Client: The target is the protein component of ribonuclease P from Flavobacteriales. Where does my antibody Fv sit on it?

Target: MPETPSFSFSKSERLKSKKLIEATFAAGQKFKAWPLVAKSMEAELPDDVRCQTLVSVSKRSFKRAVDRNRIKRLMREAWRLHKHTAYAALQKHEKQRALVLIYVGKELPTFEGMQASMQTLIAKMIEALEAPEPPQADPQNHG

Starting design: VH: QVQLVQSGAEVKKPGASVKVSCKASGYTQTYENSHWVRQAPGQGLEWMGYIKQSGTTPKYNEKFKGKATMTSDTSASTAYMELSSLRSDDTAVYYCARDDGIWWLILYWGQGTTVTVSS VL: DIVMTQSPSTLSASVGDRVTITCKASQSIENDNAWYQQKPGKAPKLLISDASNLQSGVPSRFSGSGSGTEFTLTISSLQPDDFATYFCQQYTYSIKTFGQGTKLEIK

In silico complex, binder last:
């Protein structure tokens, strides 16, 4: 019973399948809200899981692991706080998604800026669920 | 920062096969895709497919399934495309190209490899 | 697949002219439009990404505009080096489609 939204980001909500991660990067639907990029793909997940999410930061842009981990922590925090509007939309449309969130900014973000971008990104993903899906590529051309 | 260098021009007879190589130098990332693009004489650019730099399953334009085989040797930073059962209408310049993996914008192109198929 | 329809296929113009090349996508690609220049015997060169983002080293007389399904490449004052073939491209997906090309010829 989802009376109160959970702000946890549990193990079951984390995208870990190497095969699914690679497919999502290669062929997922792309959404942009600077400094974030999302890639999203239909996935078969456990019945009680609407979405599995991975956060990523380019090593090319941030060579120090401490900086990448700080950015990843901010991304996870922003996702945790706002994910439930995405989950509600996925539940409404009976969809499940693999999601990769990518930080493409050149500077360390503030949490306020991260939240604003995450909310914009989520709104775009919800809008896409409510619109007719675009035609898929030839089945043999799937990522 | 990434440079793509392709193998040299090839002249082949109908029925033969050819394998074109594309070696990358400079820094690359695992999520980048190696694309192959055909340009027949006097014609436009035609996307043939891609393979991930990591060398996993390629994706082909349907037109080239069975004609082209794309592979990757990640230890050598080299992508390959093999064309089989060559015909005269396979005469073209073949480019390799590299996208950035995140935006999928093609940033880098090889110099092209001319394949001529004549009897 | 997203079809990119480019017009005109051939354009004759003189040095100093302002020219515009258009590209239409069969469905919205937001701003995932690129323009390439290709000279004979050479690989394509990226001029513009994100519909309007001029690449480093590209002269400022080149500009791009558009969003959704309609995109334009404009050269404000043609120079001799600009006579080439121009291609538009979508990159919304990992698969690629190119416009048919516009050959820009000296008048």
């Amino acid at each position: 019973m989802p009376e109160t939204p959970s702000f946890s980001f549990s193990k079951s909500e984390r995208l870990k399948s190497k095969k699914l991660i690679e497919a999502t990067f290669a062929a997922g639907q792309k959404f942009k809200a600077w400094p974030l990029v999302a890639k999203s793909m239909e996935a078969e997940l456990p019945d009680d899981v609407r979405c599995q999410t991975l956060v990523s930061v380019s090593k090319r842009s941030f060579k120090r692991a401490v900086d990448r981990n700080r950015i990843k922590r901010l991304m996870r925090e922003a996702w945790r706080l706002h994910k439930h509007t995405a989950y509600a939309a996925l539940q409404k449309h009976e969809k499940q998604r693999a999601l990769v969130l990518i930080y493409v900014g050149k500077e360390l973000p503030t949490f306020e800026g991260m939240q604003a971008s995450m909310q914009t990104l989520i709104a775009k993903m919800i809008e896409a669920l409510e619109a007719p899906e675009p035609p898929q590529a030839d089945p043999q051309n799937h990522g | 920062q990434v440079q793509l260098v392709q193998s040299g021009a090839e002249v082949k007879k109908p029925g033969a096969s050819v394998k074109v190589s594309c070696k990358a130098s400079g820094y690359t990332q695992t999520y980048e895709n190696s694309h192959w693009v055909r340009q027949a004489p006097g014609q436009g650019l035609e996307w043939m497919g891609y393979i991930k730099q990591s060398g996993t399953t390629p994706k082909y334009n349907e037109k080239f399934k069975g004609k082209a085989t794309m592979t990757s040797d990640t230890s050598a930073s080299t992508a390959y495309m093999e064309l089989s059962s060559l015909r005269s209408d396979d005469t073209a310049v073949y480019y390799c190209a590299r996208d950035d993996g995140i935006w999928w914008l093609i940033l880098y192109w090889g110099q092209g490899t001319t394949v001529t198929v004549s009897s | 697949d997203i079809v990119m329809t480019q017009s005109p296929s051939t354009l004759s113009a003189s040095v100093g002219d302002r020219v515009t090349i258009t590209c239409k996508a069969s469905q919205s690609i937001e701003n995932d439009n690129a323009w390439y220049q290709q000279k004979p015997g050479k690989a394509p060169k990226l001029l513009i990404s994100d519909a309007s983002n001029l690449q480093s080293g590209v002269p400022s007389r080149f500009s791009g505009s558009g969003s959704g399904t309609e995109f334009t490449l404009t050269i404000s004052s043609l120079q001799p080096d600009d006579f080439a073939t121009y291609f538009c491209q979508q990159y919304t997906y990992s698969i690629k489609t190119f416009g048919q090309g516009t050959k820009l010829e000296i008048k």

Consultant: It covers the end of a helix and the neighboring strands, where lysines lie among hydrophobic residues. All structures here are predicted, and each effect comes from comparing computed interfaces, not from measurement. Numbering runs sequentially along each chain.

Client: What does VL E30G do?

Consultant: It is predicted to be severely damaging. VL Glu30 only grazes target Lys32, yet with glycine the Fv cannot be placed reliably. That contact hardly explains so large an effect; losing negative charge near a basic surface, or loosening CDR-L1, may contribute. The starting design remains our reference, the best so far.

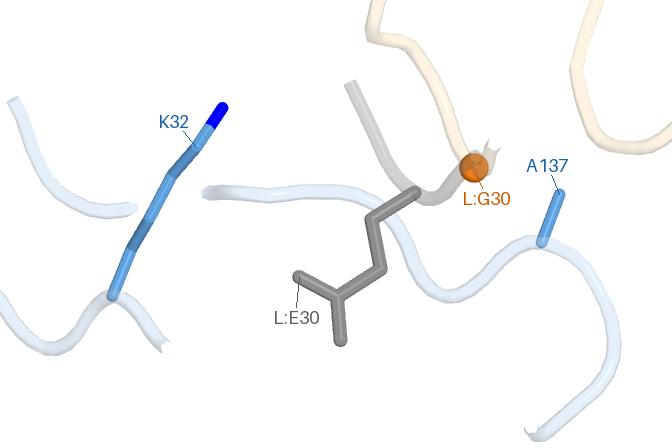
VL E30G near target Lys32 and Ala137, with the old side chain gray, the new one orange and target residues blue. The close-ups each come from a single predicted structure, whose polar contacts are dashed; only those that persist from model to model count as bonds in the text.

Client: And VH W104N?

Consultant: This candidate is predicted to bind more weakly. In CDR-H3, Trp104 lies against target Ala26, Ala27, Gly28, Lys30 and Lys39. Asparagine offers a hydrogen bond to Lys39, and the Fv shifts. That bond apparently cannot replace the broad surface of the ring.

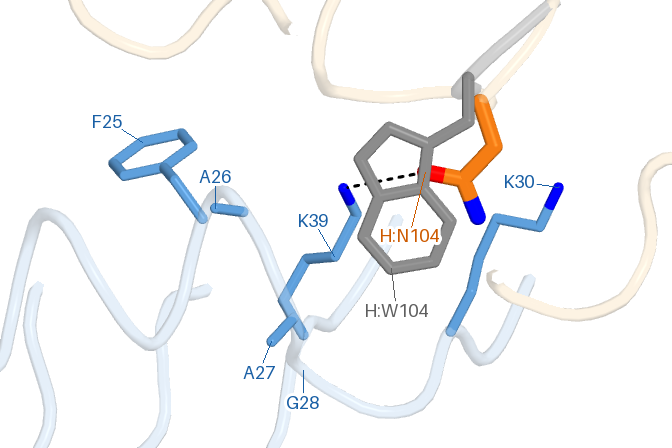
VH W104N with target Phe25 to Gly28, Lys30 and Lys39.

Client: What about VH K59V, in CDR-H2?

Consultant: It is computed to be unfavorable. The lysine just brushes Gln140 and Asn141 in the target's tail, and the valine candidate has no dependable binding position. The contacts leave the cause unclear.

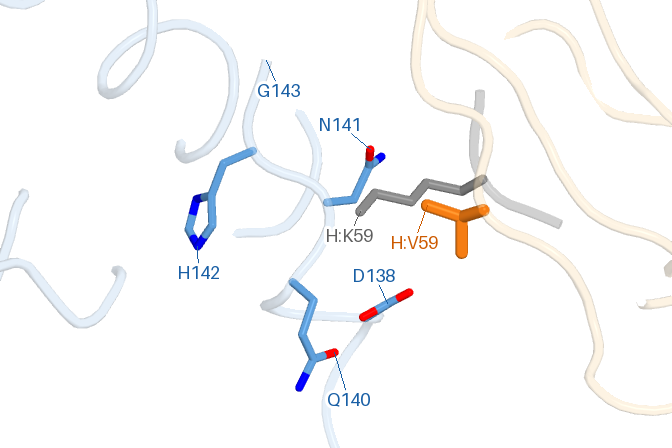
VH K59V beside target Asp138, Gln140 and Asn141.

Client: How does VH Y31V/I102V fare?

Consultant: The pair is predicted to be neutral, so the reference stays. VH Val31 still meets target Phe25, as the tyrosine does. VH Val102 loses isoleucine's contact with target Val37 but keeps the packing against target Ile102 and the backbone hydrogen bond to Lys39. Smaller hydrophobic side chains seem sufficient here.

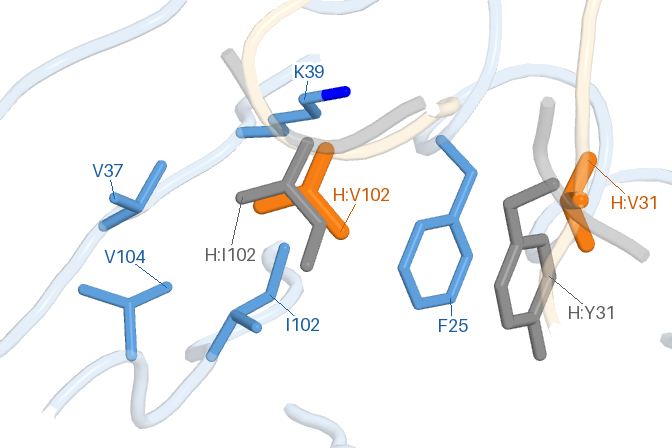
VH Y31V/I102V with target Phe25, Val37, Lys39 and Ile102.

Client: And VH Q29L/P58K?

Consultant: This is predicted to stabilize the complex, and it becomes the reference. VH position 29 skims target Arg60 either way. VH Pro58 has no lasting contact, while Lys58 lightly touches target Asp138 and Asn141. The clearer changes lie elsewhere: the Fv moves, VH Asn33 meets target Ala26, and target Glu22 gains packing from VH Lys52 and a hydrogen bond from VH Ser54. The benefit may come from this reseating on the helix, but neither substitution can be credited alone.

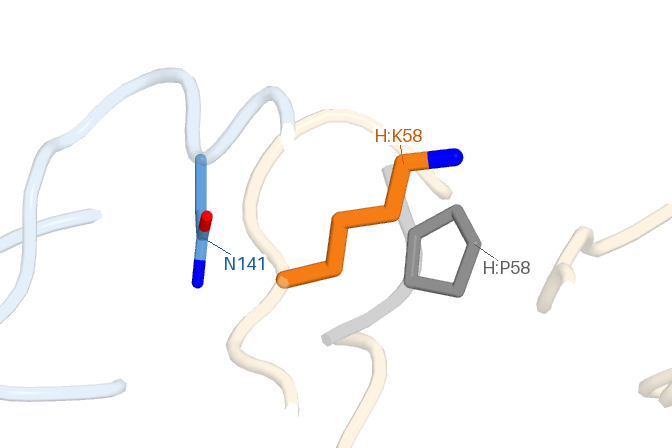
VH P58K near target Asn141.

Client: What happens with VH G101W/I102E?

Consultant: It is predicted to be strongly deleterious. In the reference, both backbones hydrogen-bond to target Lys39, and VH Ile102 rests against target Ile102. With the substitutions, no credible arrangement emerges. Tryptophan may crowd the loop, or glutamate may put a charge on a hydrophobic patch; their effects cannot be separated.

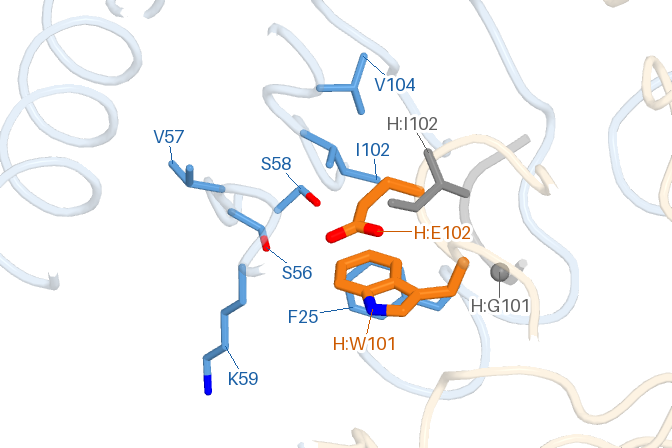
VH G101W/I102E with target Phe25, Ser56 to Lys59, Ile102 and Val104.

Client: What about VH W103F?

Consultant: The candidate is predicted to bind more tightly and is the new reference. Phenylalanine keeps tryptophan's backbone hydrogen bond to target Lys30 and its packing against Lys32, Val37 and Val104. Next door, VH Ile102 regains contact with target Val37, although VH Ser54 loses its bond to Glu22. The smaller ring may let the loop settle better on the strands.

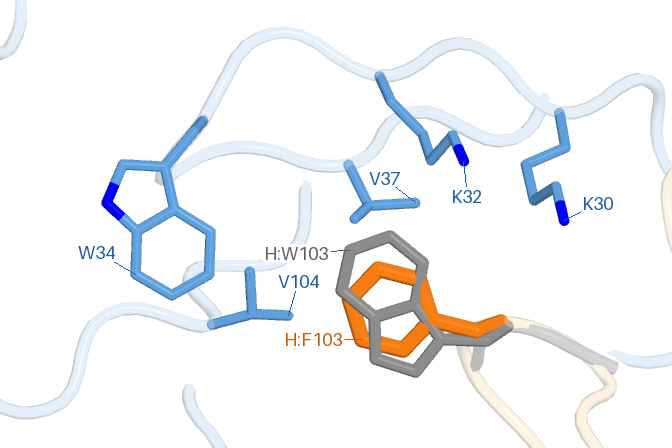
VH W103F among target Lys30, Lys32, Trp34, Val37 and Val104.

Client: And VL Y91D, in CDR-L3?

Consultant: It is predicted to destabilize the complex greatly. VL Tyr91 hydrogen-bonds to target Lys30 through its backbone, and with aspartate the placement of the Fv becomes uncertain. Aspartate could in principle make that bond too, so the ring may be needed to support the loop. A nearby lysine does not guarantee that an acid will fit.

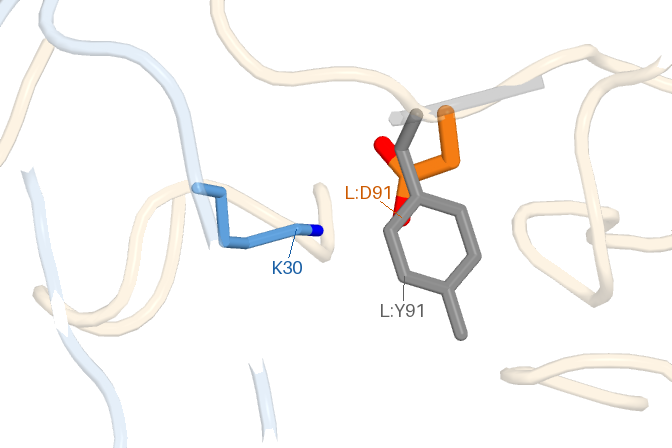
VL Y91D laid onto the earlier design's pose, beside target Lys30.

Client: What does VH Y27F do?

Consultant: It is predicted to be tolerated, without displacing the reference. VH Tyr27 leans on target Arg60, whereas phenylalanine holds no consistent contact. Meanwhile the bond from VH Ser54 to target Glu22 returns, perhaps offsetting the loss.

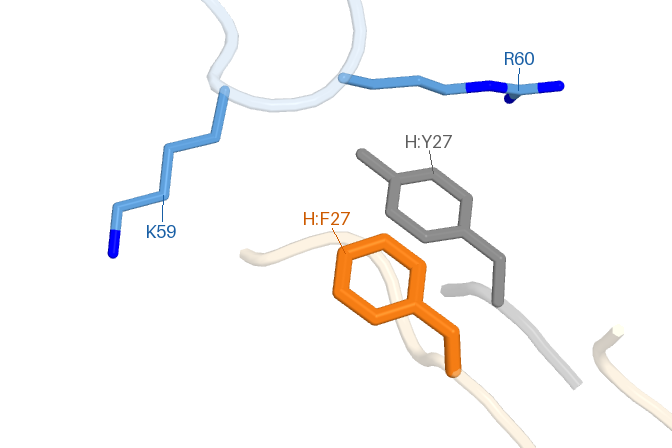
VH Y27F near target Lys59 and Arg60.

Client: And VH K59H?

Consultant: This is predicted to be neutral and is not kept. VH Lys59 has no persistent contact in this reference. Histidine brushes target Gln136, Asp138 and Asn141, and VL Tyr93 meets target Pro134. These added touches on the tail appear to be worth little.

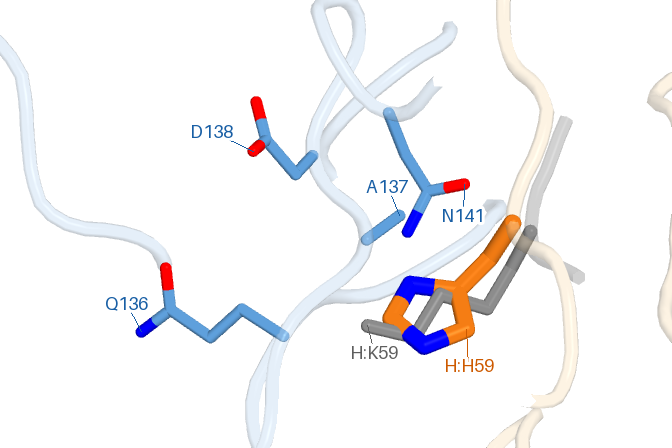
VH K59H with target Gln136, Ala137, Asp138 and Asn141.

Client: How about VH F103N?

Consultant: Asparagine is computed to be unfavorable. The backbone bond to target Lys30 survives, but the packing against Lys32, Val37 and Val104 disappears, and a new hydrogen bond from VH Tyr108 to target Arg60 does not compensate. This suggests that the valines and the lysine's aliphatic stem need a nonpolar partner. VH Phe103 stays.

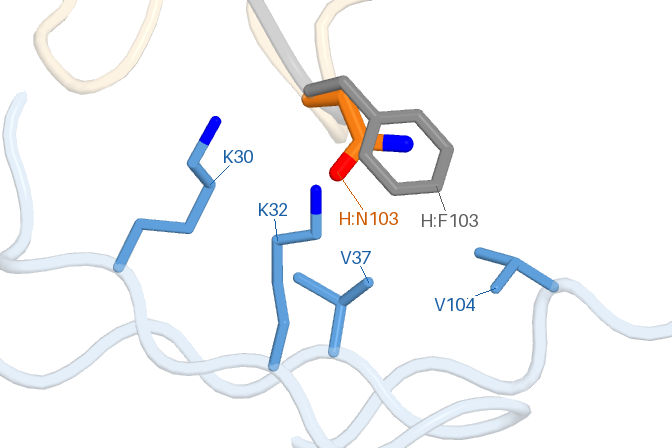
VH F103N with target Lys30, Lys32, Val37 and Val104.

Client: And VH T57V?

Consultant: The candidate is predicted to bind about as tightly as the reference, which stands. Threonine contacts target Ala26, and the similarly shaped valine reaches Ala23 as well. The hydroxyl seems dispensable against these alanines.

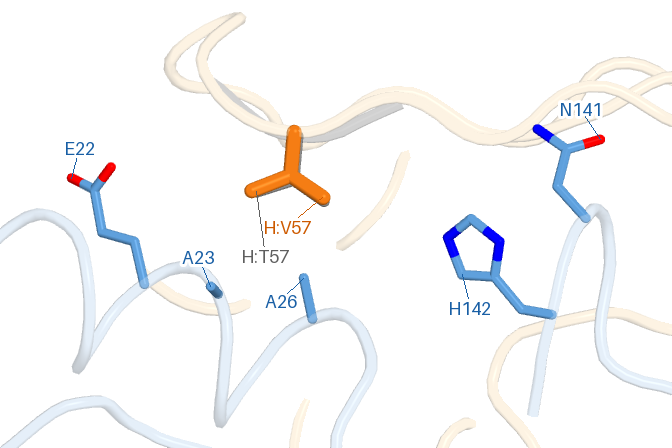
VH T57V near target Glu22, Ala23 and Ala26.

Client: What comes of VH K52S?

Consultant: It is predicted to be beneficial and becomes the reference. Lysine lies against target Glu22, while serine only skims Glu22 and Ala26. However, the Fv shifts: VH Tyr31 now packs against Glu22, VH Ser54 hydrogen-bonds to it, and VH Tyr50 bonds to the backbone of Ala26. Although lysine's charge looks suited to glutamate, its bulk may keep these neighbors from the helix.

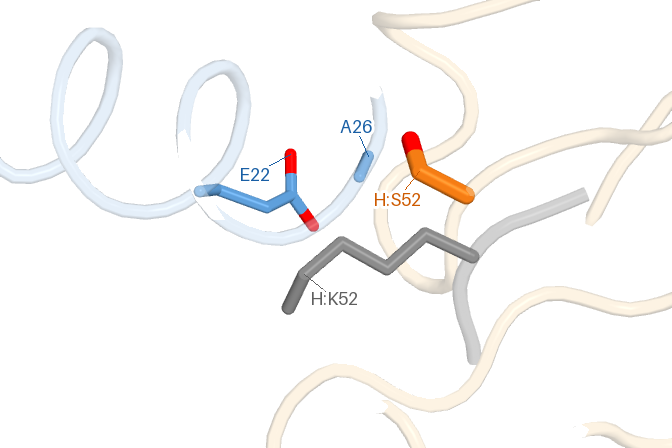
VH K52S beside target Glu22 and Ala26.

Client: What about VH F103Y?

Consultant: Tyrosine is predicted to be neutral, so phenylalanine is retained. Both make the backbone bond to target Lys30 and cover Lys32, Val37 and Val104. The Fv moves, with VH Ser52 engaging target Glu22 and VH Lys59 meeting Ala137, for no net gain. The six-membered ring they share is probably what counts.

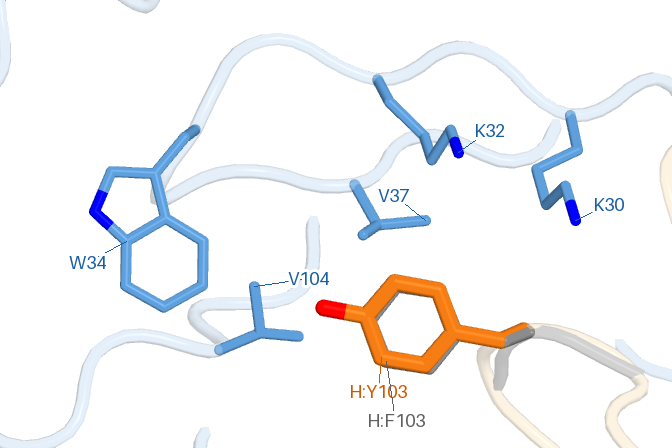
VH F103Y among target Lys30, Lys32, Trp34, Val37 and Val104.

Client: And VH S54R?

Consultant: It is predicted to be tolerated, with no advantage over the reference. Arginine keeps the backbone bond to target Glu22 but trades serine's side-chain hydrogen bond for packing, without forming a salt bridge. VH Asn33 also loses its bond to the backbone of target Ala26.

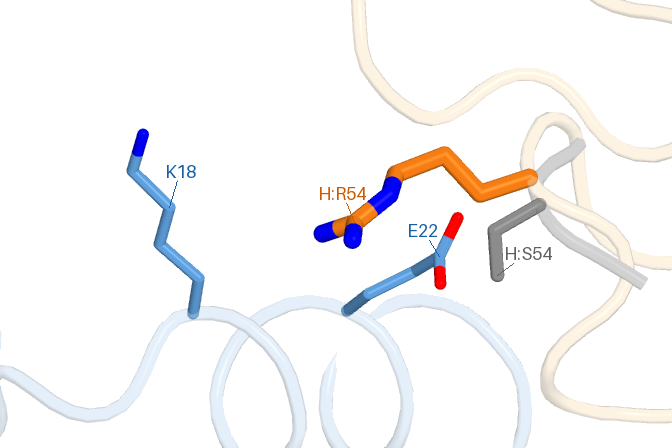
VH S54R near target Lys18 and Glu22.

Client: How does VL T92Q/S94R fare?

Consultant: The pair is predicted to be neutral and is not carried forward. VL position 92 grazes target Lys30 either way. VL Ser94 scarcely reaches target Ala26 and Ala27, while arginine packs against Ala27 and bonds to the backbone of Asp138. Elsewhere, VH Asn33 loses its hold on target Ala26, and VL Glu30 loses a salt bridge to target Lys124. Gains and losses plausibly cancel.

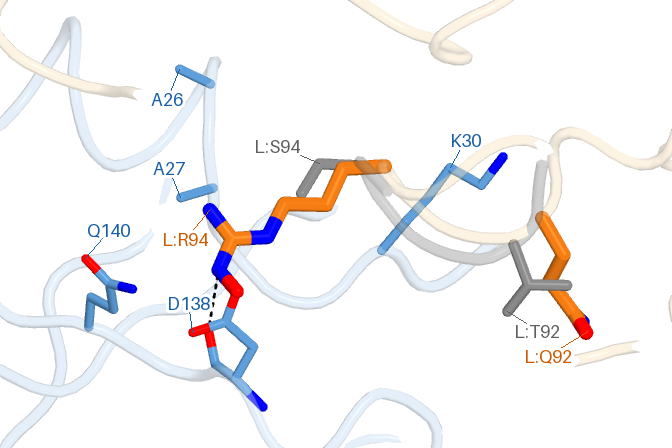
VL T92Q/S94R with target Ala26, Ala27, Lys30 and Asp138.

Client: Which design is best overall?

Consultant: The one carrying VH Q29L/K52S/P58K/W103F, with VL unchanged. It is predicted to bind far more tightly than the start, and its interface is modelled with confidence.

Its sequence: VH: QVQLVQSGAEVKKPGASVKVSCKASGYTLTYENSHWVRQAPGQGLEWMGYISQSGTTKKYNEKFKGKATMTSDTSASTAYMELSSLRSDDTAVYYCARDDGIFWLILYWGQGTTVTVSS VL: DIVMTQSPSTLSASVGDRVTITCKASQSIENDNAWYQQKPGKAPKLLISDASNLQSGVPSRFSGSGSGTEFTLTISSLQPDDFATYFCQQYTYSIKTFGQGTKLEIK

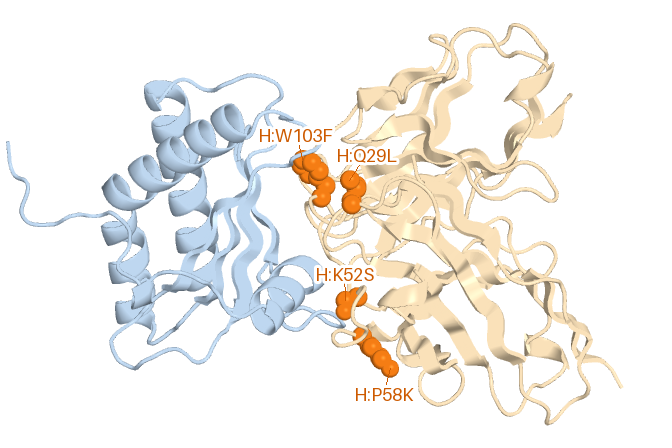
The whole final complex, with the target pale blue, the binder pale orange and side chains that differ from the start as orange spheres.

Client: So what does this target want from a binder?

Consultant: The predictions favor a hydrophobic CDR-H3 across the strands and the helix end. That means tryptophan at VH 104, phenylalanine or tyrosine at VH 103, and isoleucine or valine at VH 102 beside Gly101, where the backbone bonds to target Lys39.

They also favor keeping VL's partners for the target lysines: Glu30 for Lys124, Asn31 for Lys32, Asp32 for Lys30 and Lys32, and the Tyr91 backbone for Lys30. The case for VL Asn31 and Asp32 rests on contacts alone.

On the helix, they favor a small residue at VH 52, in a design that carries VH Leu29 and Lys58 together. VH Ser54 and Thr56 then hydrogen-bond to target Glu22, VH Asn33 and Tyr50 bond to the backbone of target Ala26, and VH Tyr31 covers target Ile21, Glu22 and Phe25.

They argue against swapping the CDR-H3 rings for a small polar side chain such as asparagine, and against VH G101W/I102E, VH K59V, VL E30G and VL Y91D. Extra contacts with the target's tail bring no clear predicted benefit by themselves.